Biochemist: The target is an Ig-like domain-containing protein from Cyprinidae: MNRFICVFAVFINKVCLQVTVEGVIGGSVVLPCSSTEHHVKLHDTDVHWRHNGSNIVFDIIKGEDSLVLQDSEYKNRAESFPPEYLRRNFSIKLNNLQHIHAGKYICHITPSYEQKTVLLIINGV

The starting antibody Fv is: VH: EVQLLESGGDLIQPGGSLRLSCAASGVNFEEYDMSWVRQAPGKGLEWVSIIYLTGITYYADSVKGRFTISRDNSKNTLYLQMHSLRAEDTAVYYCARDRVRYGMDVWGKGTTVTVSS VL: DIVMTQSPSFLSASVGDRVTITCRASQGISKYLAWYQQKPGKAPKLLIQAASTLQSGVPSRFSGSGSGTEFTLTISSLQPEDFATYYCQQNYYFPLTFGQGTKVEIK

This is the structural model for those sequences.
Amino acid sequence: MNRFICVFAVFINKVCLQVTVEGVIGGSVVLPCSSTEHHVKLHDTDVHWRHNGSNIVFDIIKGEDSLVLQDSEYKNRAESFPPEYLRRNFSIKLNNLQHIHAGKYICHITPSYEQKTVLLIINGV
Amino acid sequence: EVQLLESGGDLIQPGGSLRLSCAASGVNFEEYDMSWVRQAPGKGLEWVSIIYLTGITYYADSVKGRFTISRDNSKNTLYLQMHSLRAEDTAVYYCARDRVRYGMDVWGKGTTVTVSS
Amino acid sequence: DIVMTQSPSFLSASVGDRVTITCRASQGISKYLAWYQQKPGKAPKLLIQAASTLQSGVPSRFSGSGSGTEFTLTISSLQPEDFATYYCQQNYYFPLTFGQGTKVEIK
């Protein structure tokens, strides 16, 4: 269902800057985001998922889910995997996909100064 | 070609306020993360703050609570609002395009802030 | 905070010399180190990203190496335009921090 497609521009000396995920209308996808920075404790970690710039999809604050600022479009649509946080996997699942959910998703992980970019392509039925 | 130009530097007394601007041209400004870096006279570089394209911000401890970074993508402009200025804030302030883990690859020419009685 | 320590702080050299500047991080930063060149009265210029990747337009006499806590910038044959101050910067962990700088002057 989901696969990692590394979007890469050889001419700019970048390697695997953006992952592409494909979904279908009404389906579900997992947007990948993980950190290899083992020295950072979970309770010190913030994660901010954003869509097409500043639309708020999902926050993890000090290792705990925080939906206070979540945009209403993502209420009951974005799912987390809290048991995976101990493995520093902060991936989220989006359910009931519509065309408006296509586009660029960014996962910011701090304090480790990490950013993961996912392009979601949604195919019609 | 990407160009950045800072403005708004001035001579100001301790406790004063100042807003710096950074005008961007030749770039899709809304697609980039932006930082402020300062350099005190005769000293090295000090990172001050970043604003991501997503609007998320971070600050050096030395300016936290006193400085606010912001952006207006419709004007291709980055701002640094400074309050409660101190003598140690005296520096040339640069704006820079921040490629996150790939360094700051475009810099403005700098604007000078002097905080003195 | 990750403290970045450059060595030497000051270096006197002649045109044609091989110059090596070291940068030490107070904790591991993987390869996430950048090198900048700054000439008097000018903004810094990015030379090297990710410890060893040369920026477009930077002369091949510049090279970088290292990982973890120890990094080097090498100028294989110093040219007149290379007299400047050089900074390393870790971009691994907030707050972002620079080394104190290495001033390279004409002997």

Structural biologist: However plausible they seem, the structures and binding effects here are computed, not measured.

Biochemist: Numbering each chain sequentially, the first candidate has heavy Ile50→Phe, Tyr52→Asp and Thr54→Tyr. Ile50 touches target Tyr113 and Tyr52 target His108. Thr54 hydrogen-bonds to that histidine and packs against target Arg50, Gly53 and Ile106. Would this be a step backward?

Structural biologist: Yes, predicted binding worsens greatly, with no reliable pose. Crowding and lost aromatic packing could both contribute.

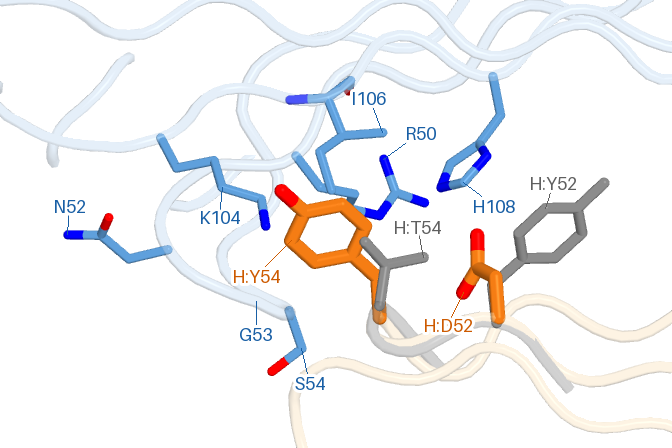
Heavy Thr54→Tyr and Tyr52→Asp overlaid on the parent pose near target Arg50, Ile106 and His108, with old side chains gray, new ones orange and target residues blue. These views use one predicted model apiece and draw its polar contacts as dashes; the text follows the consensus of the predictions, so the two can differ.

Biochemist: Take heavy Val100→Trp and Arg101→Lys with light Tyr93→Asp. Val100 touches target Tyr113, Arg101 salt-bridges target Glu37 and hydrogen-bonds to the Ser112 and Tyr113 backbone, and Tyr93 covers target Val40, Pro111 and Ser112. Is that bad news?

Structural biologist: Yes, predicted binding falls sharply, and the placement is uncertain. Lysine may not reproduce arginine's hydrogen bonds, and aspartate probably suits that largely nonpolar patch poorly.

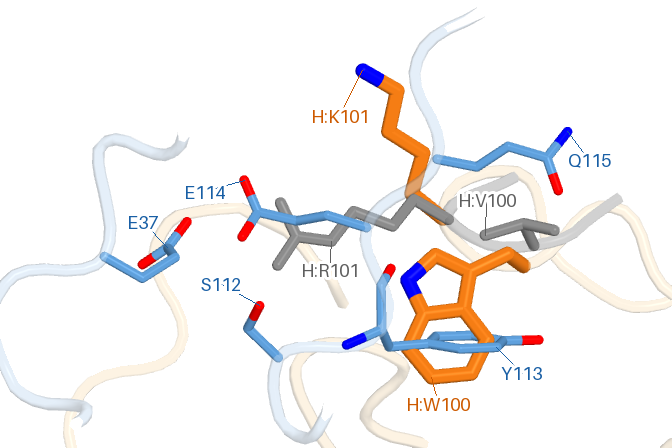
Heavy Arg101→Lys and Val100→Trp overlaid on the parent pose near target Glu37, Ser112 and Tyr113.

Biochemist: Heavy Ile56 rests against target His48, Arg50 and His108. Is binding lower or higher after Ile56→Val?

Structural biologist: Higher, by prediction, so this becomes the parent sequence. Valine keeps the same neighbours with one carbon fewer; the contacts don't explain the gain.

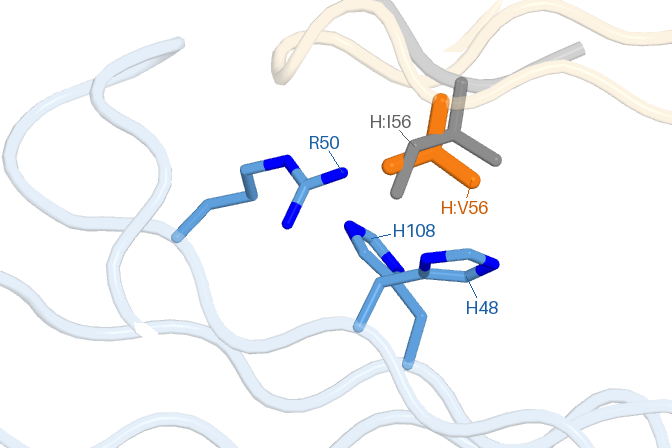
Heavy Ile56→Val beside target His48, Arg50 and His108.

Biochemist: Consider heavy Tyr52→Trp with light Tyr92→Met and Tyr93→Met. Tyr52 touches target His108 and Tyr113, Tyr92 hydrogen-bonds to target Glu37 and touches His39, and Tyr93 covers target Val40, Pro111 and Ser112. Does this candidate bind less well than the parent sequence?

Structural biologist: No, it is predicted to bind far better, and all three substitutions carry forward. Trp52 keeps its neighbours and hydrogen-bonds to target Gln115, while Met93 covers the same patch. Met92 loses the Glu37 hydrogen bond and His39 contact, but its backbone bonds to that of target Tyr113, as does heavy Val100. A larger ring and flexible methionines may fit more closely, though the credit can't be divided.

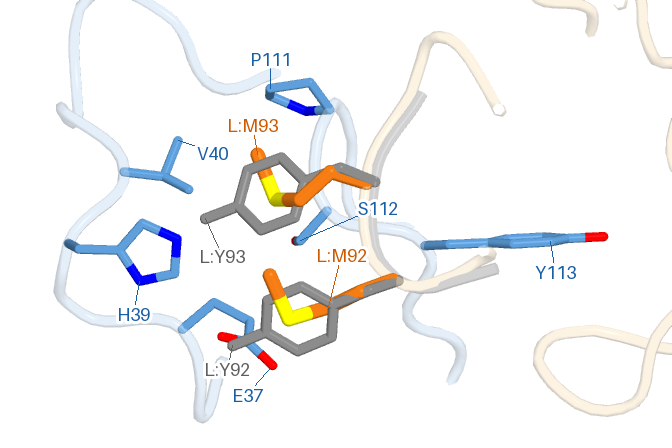
Light Tyr93→Met and Tyr92→Met beside target Glu37, His39, Val40, Pro111, Ser112 and Tyr113.

Biochemist: Now heavy Asp98→Tyr and Arg99→His with light Phe94→Ile. Asp98 hydrogen-bonds to target Tyr113, and Arg99 grazes target Phe11. Phe94 packs against target Thr110, Pro111 and Tyr113, with a backbone bond to Pro111. Would ordering this give me a better binder?

Structural biologist: No, a much worse one is expected, and no convincing complex emerges. Losing both a polar partner and an aromatic neighbour of Tyr113 may be responsible.

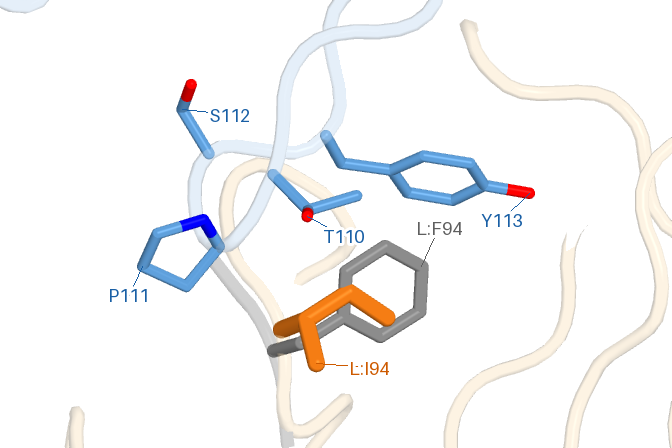
Light Phe94→Ile overlaid on the parent pose near target Thr110, Pro111 and Tyr113.

Biochemist: What about heavy Met34→Leu, Val100→Gly and Tyr102→Asn? Met34 has no lasting target contact, Val100 packs and hydrogen-bonds with target Tyr113, and Tyr102 brushes target Asn13 and Val15. Is it worth pursuing?

Structural biologist: Yes, predicted binding improves, making this the parent sequence. Leu34 makes no steady contact, Gly100 only skims Tyr113, and Asn102 skims Asn13. Light Asn91 also loses its packing on Tyr113. These contacts don't explain the improvement; perhaps the heavy CDR3 loop settles more easily.

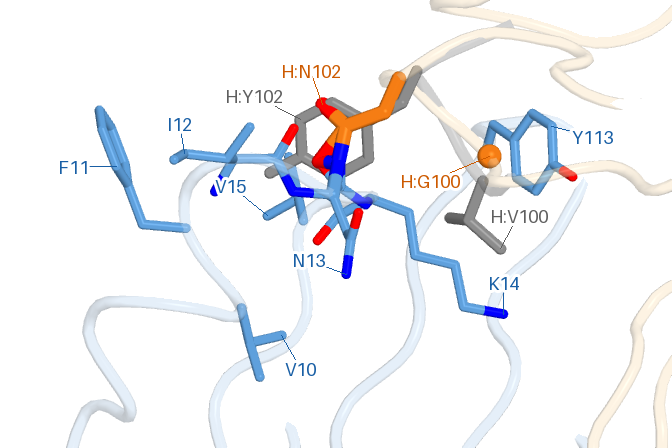
Heavy Tyr102→Asn and Val100→Gly with target Asn13, Val15 and Tyr113.

Biochemist: Heavy Arg99 now has no stable target contact. Would Arg99→Met be a step backward?

Structural biologist: No, in the predictions it is more like standing still, so arginine stays. Methionine reaches target Lys14, but this peripheral contact apparently adds little.

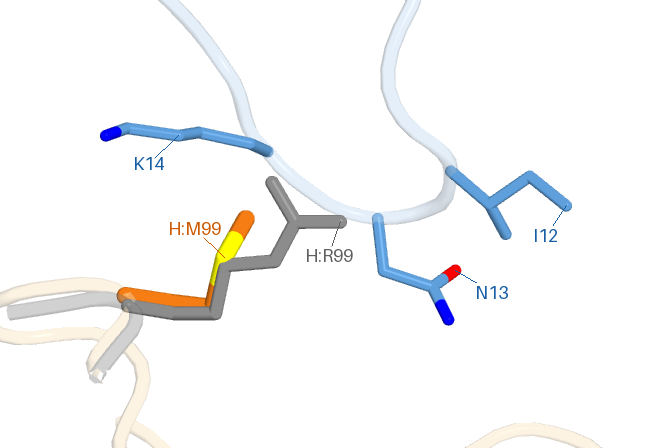
Heavy Arg99→Met near target Ile12, Asn13 and Lys14.

Biochemist: Heavy Thr54 still sits among target Arg50, Gly53, Ile106 and His108, hydrogen-bonding to the last. Is Thr54→Ser bad news?

Structural biologist: Yes, modelled binding drops steeply. Serine keeps the hydrogen bond and Arg50 contact but loses packing against Gly53, Ile106 and His108. Threonine's methyl group seems to fill space that a hydroxyl alone cannot.

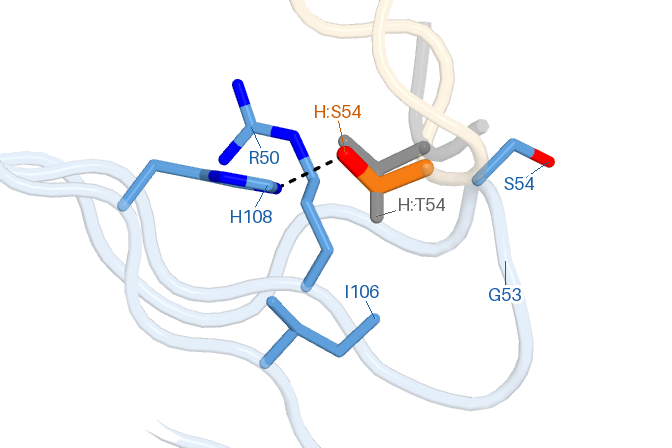
Heavy Thr54→Ser among target Arg50, Gly53, Ile106 and His108.

Biochemist: Heavy Ile50 touches target Tyr113, heavy Tyr58 touches target Thr110, and heavy Arg99 has no steady partner. Is binding lower or higher after Ile50→Val, Tyr58→Phe and Arg99→Lys?

Structural biologist: Much lower, by prediction. Val50 hardly reaches Tyr113, Phe58 still meets Thr110, and Lys99 remains unengaged. Although heavy Arg101 gains packing on Tyr113, the shorter residue 50 or the missing tyrosine hydroxyl may cost more.

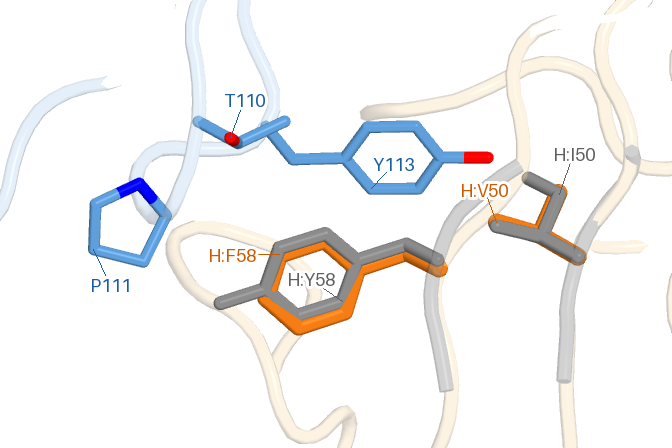
Heavy Tyr58→Phe and Ile50→Val near target Thr110, Pro111 and Tyr113.

Biochemist: Take heavy Arg99→Leu and Gly100→Ile with light Met93→His. Arg99 is unengaged, Gly100 skims target Tyr113, and Met93 now spans target His39, Val40, Pro111 and Ser112. Does this bind less well than the parent sequence?

Structural biologist: Yes, less well in the model. Leu99 finds no partner, Ile100 packs against target Tyr113 and Gln115, and His93 loses His39 and Val40. Tyr113 gains packing from heavy Arg101 and light Asn91, but loses it from heavy Ile50 and Asp98, along with its backbone bond to light Met92. The added contacts apparently don't repay those displaced.

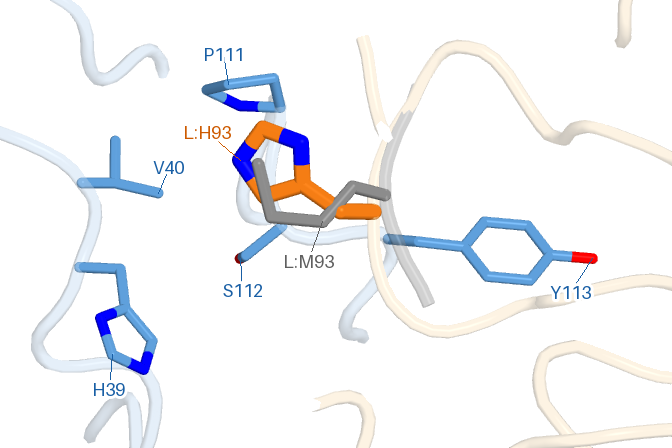
Light Met93→His beside target His39, Val40, Pro111 and Ser112.

Biochemist: Consider heavy Trp52→Pro and Asp98→Glu with light Asn91→Tyr. Trp52 touches target His108 and Tyr113, Asp98 hydrogen-bonds to that tyrosine, and Asn91 grazes it. Would ordering this give me a better binder?

Structural biologist: No, a far worse one is predicted. Pro52 keeps only His108, Glu98 packs without the hydrogen bond, and Tyr91 still only grazes Tyr113. Heavy Asp33 picks up a hydrogen bond to Tyr113, but heavy Thr54 and Val56 lose contacts, suggesting that proline distorts their loop.

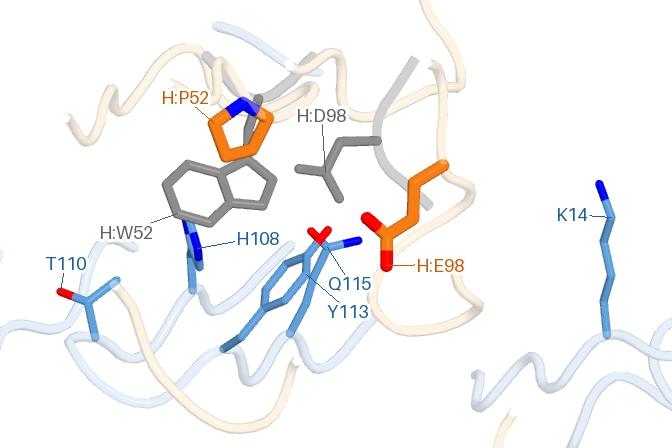
Heavy Trp52→Pro and Asp98→Glu near target His108, Tyr113 and Gln115.

Biochemist: What about heavy Ile50→Gly and Asn102→Leu with light Leu96→Ser? Ile50 and Leu96 both pack against target Tyr113, while Asn102 brushes target Asn13. Is it worth pursuing?

Structural biologist: No, computed binding is much worse, without a trustworthy pose. Removing two hydrophobic supports probably leaves Tyr113 poorly enclosed.

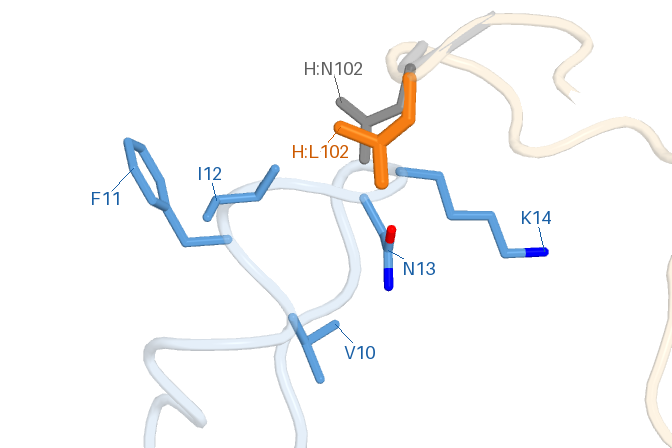
Heavy Asn102→Leu overlaid on the parent pose near target Phe11, Ile12 and Asn13.

Biochemist: Would heavy Asn102→Ser alone, at that faint contact with target Asn13, be a step backward?

Structural biologist: No, predicted binding stays about level, and the parent sequence stands. Serine makes no steady contact, suggesting that the Asn13 contact matters little.

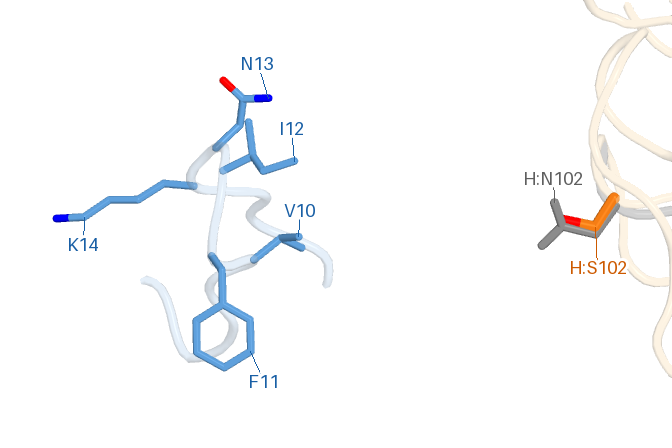
Heavy Asn102→Ser near target Phe11, Ile12 and Asn13.

Biochemist: Is heavy Thr54→Tyr alone bad news, where threonine packs against target Arg50, Gly53, Ile106 and His108 and hydrogen-bonds to that histidine?

Structural biologist: Yes, predicted binding weakens. Tyrosine keeps Arg50 and Ile106 and reaches target His51, Asn52 and Lys104, but gives up Gly53 and His108. The ring seems too large for threonine's niche.

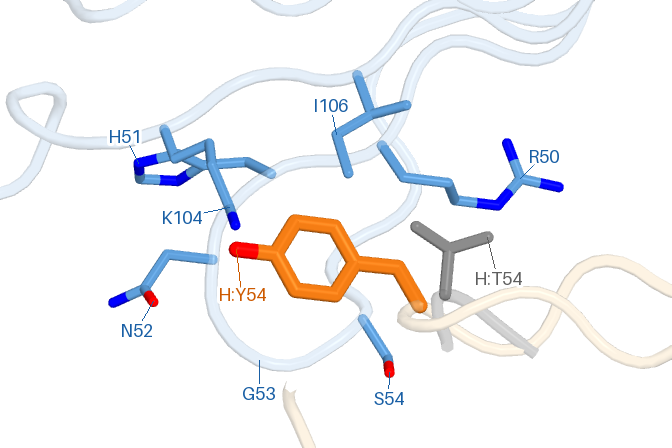
Heavy Thr54→Tyr among target Arg50, His51, Asn52, Lys104 and Ile106.

Biochemist: Which design comes out best overall?

Structural biologist: The parent sequence carrying heavy Met34→Leu, Tyr52→Trp, Ile56→Val, Val100→Gly and Tyr102→Asn, with light Tyr92→Met and Tyr93→Met. It has a confidently modelled interface and is predicted to bind far better than the starting design: VH: EVQLLESGGDLIQPGGSLRLSCAASGVNFEEYDLSWVRQAPGKGLEWVSIIWLTGVTYYADSVKGRFTISRDNSKNTLYLQMHSLRAEDTAVYYCARDRGRNGMDVWGKGTTVTVSS VL: DIVMTQSPSFLSASVGDRVTITCRASQGISKYLAWYQQKPGKAPKLLIQAASTLQSGVPSRFSGSGSGTEFTLTISSLQPEDFATYYCQQNMMFPLTFGQGTKVEIK

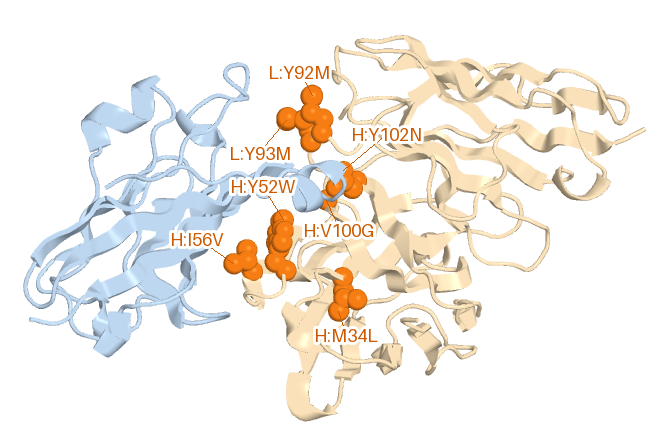
The whole final complex, with the target pale blue, the binder pale orange and side chains that differ from the start as orange spheres.

Biochemist: What does this target want from a binder?

Structural biologist: The predictions favor enclosing target Tyr113 with hydrophobic and aromatic side chains at heavy Ile50 and Trp52 and light Phe94 and Leu96, plus a hydrogen bond from heavy Asp98. They also favor heavy Arg101 pairing with target Glu37, light Met92 bonding to the Tyr113 backbone, flexible light Met93 across target His39, Val40, Pro111 and Ser112, and heavy Tyr58 against target Thr110. Most of those preferences are inferred from combined substitutions.

Single substitutions give firmer guidance around target Arg50 and His108: valine over isoleucine at heavy 56, and threonine, offering both methyl and hydroxyl, at heavy 54. Heavy 99 and 102 appear more tolerant. The predictions argue against shrinking or enlarging heavy Thr54, stripping the side chains that enclose Tyr113, or chasing extra contacts that displace established ones.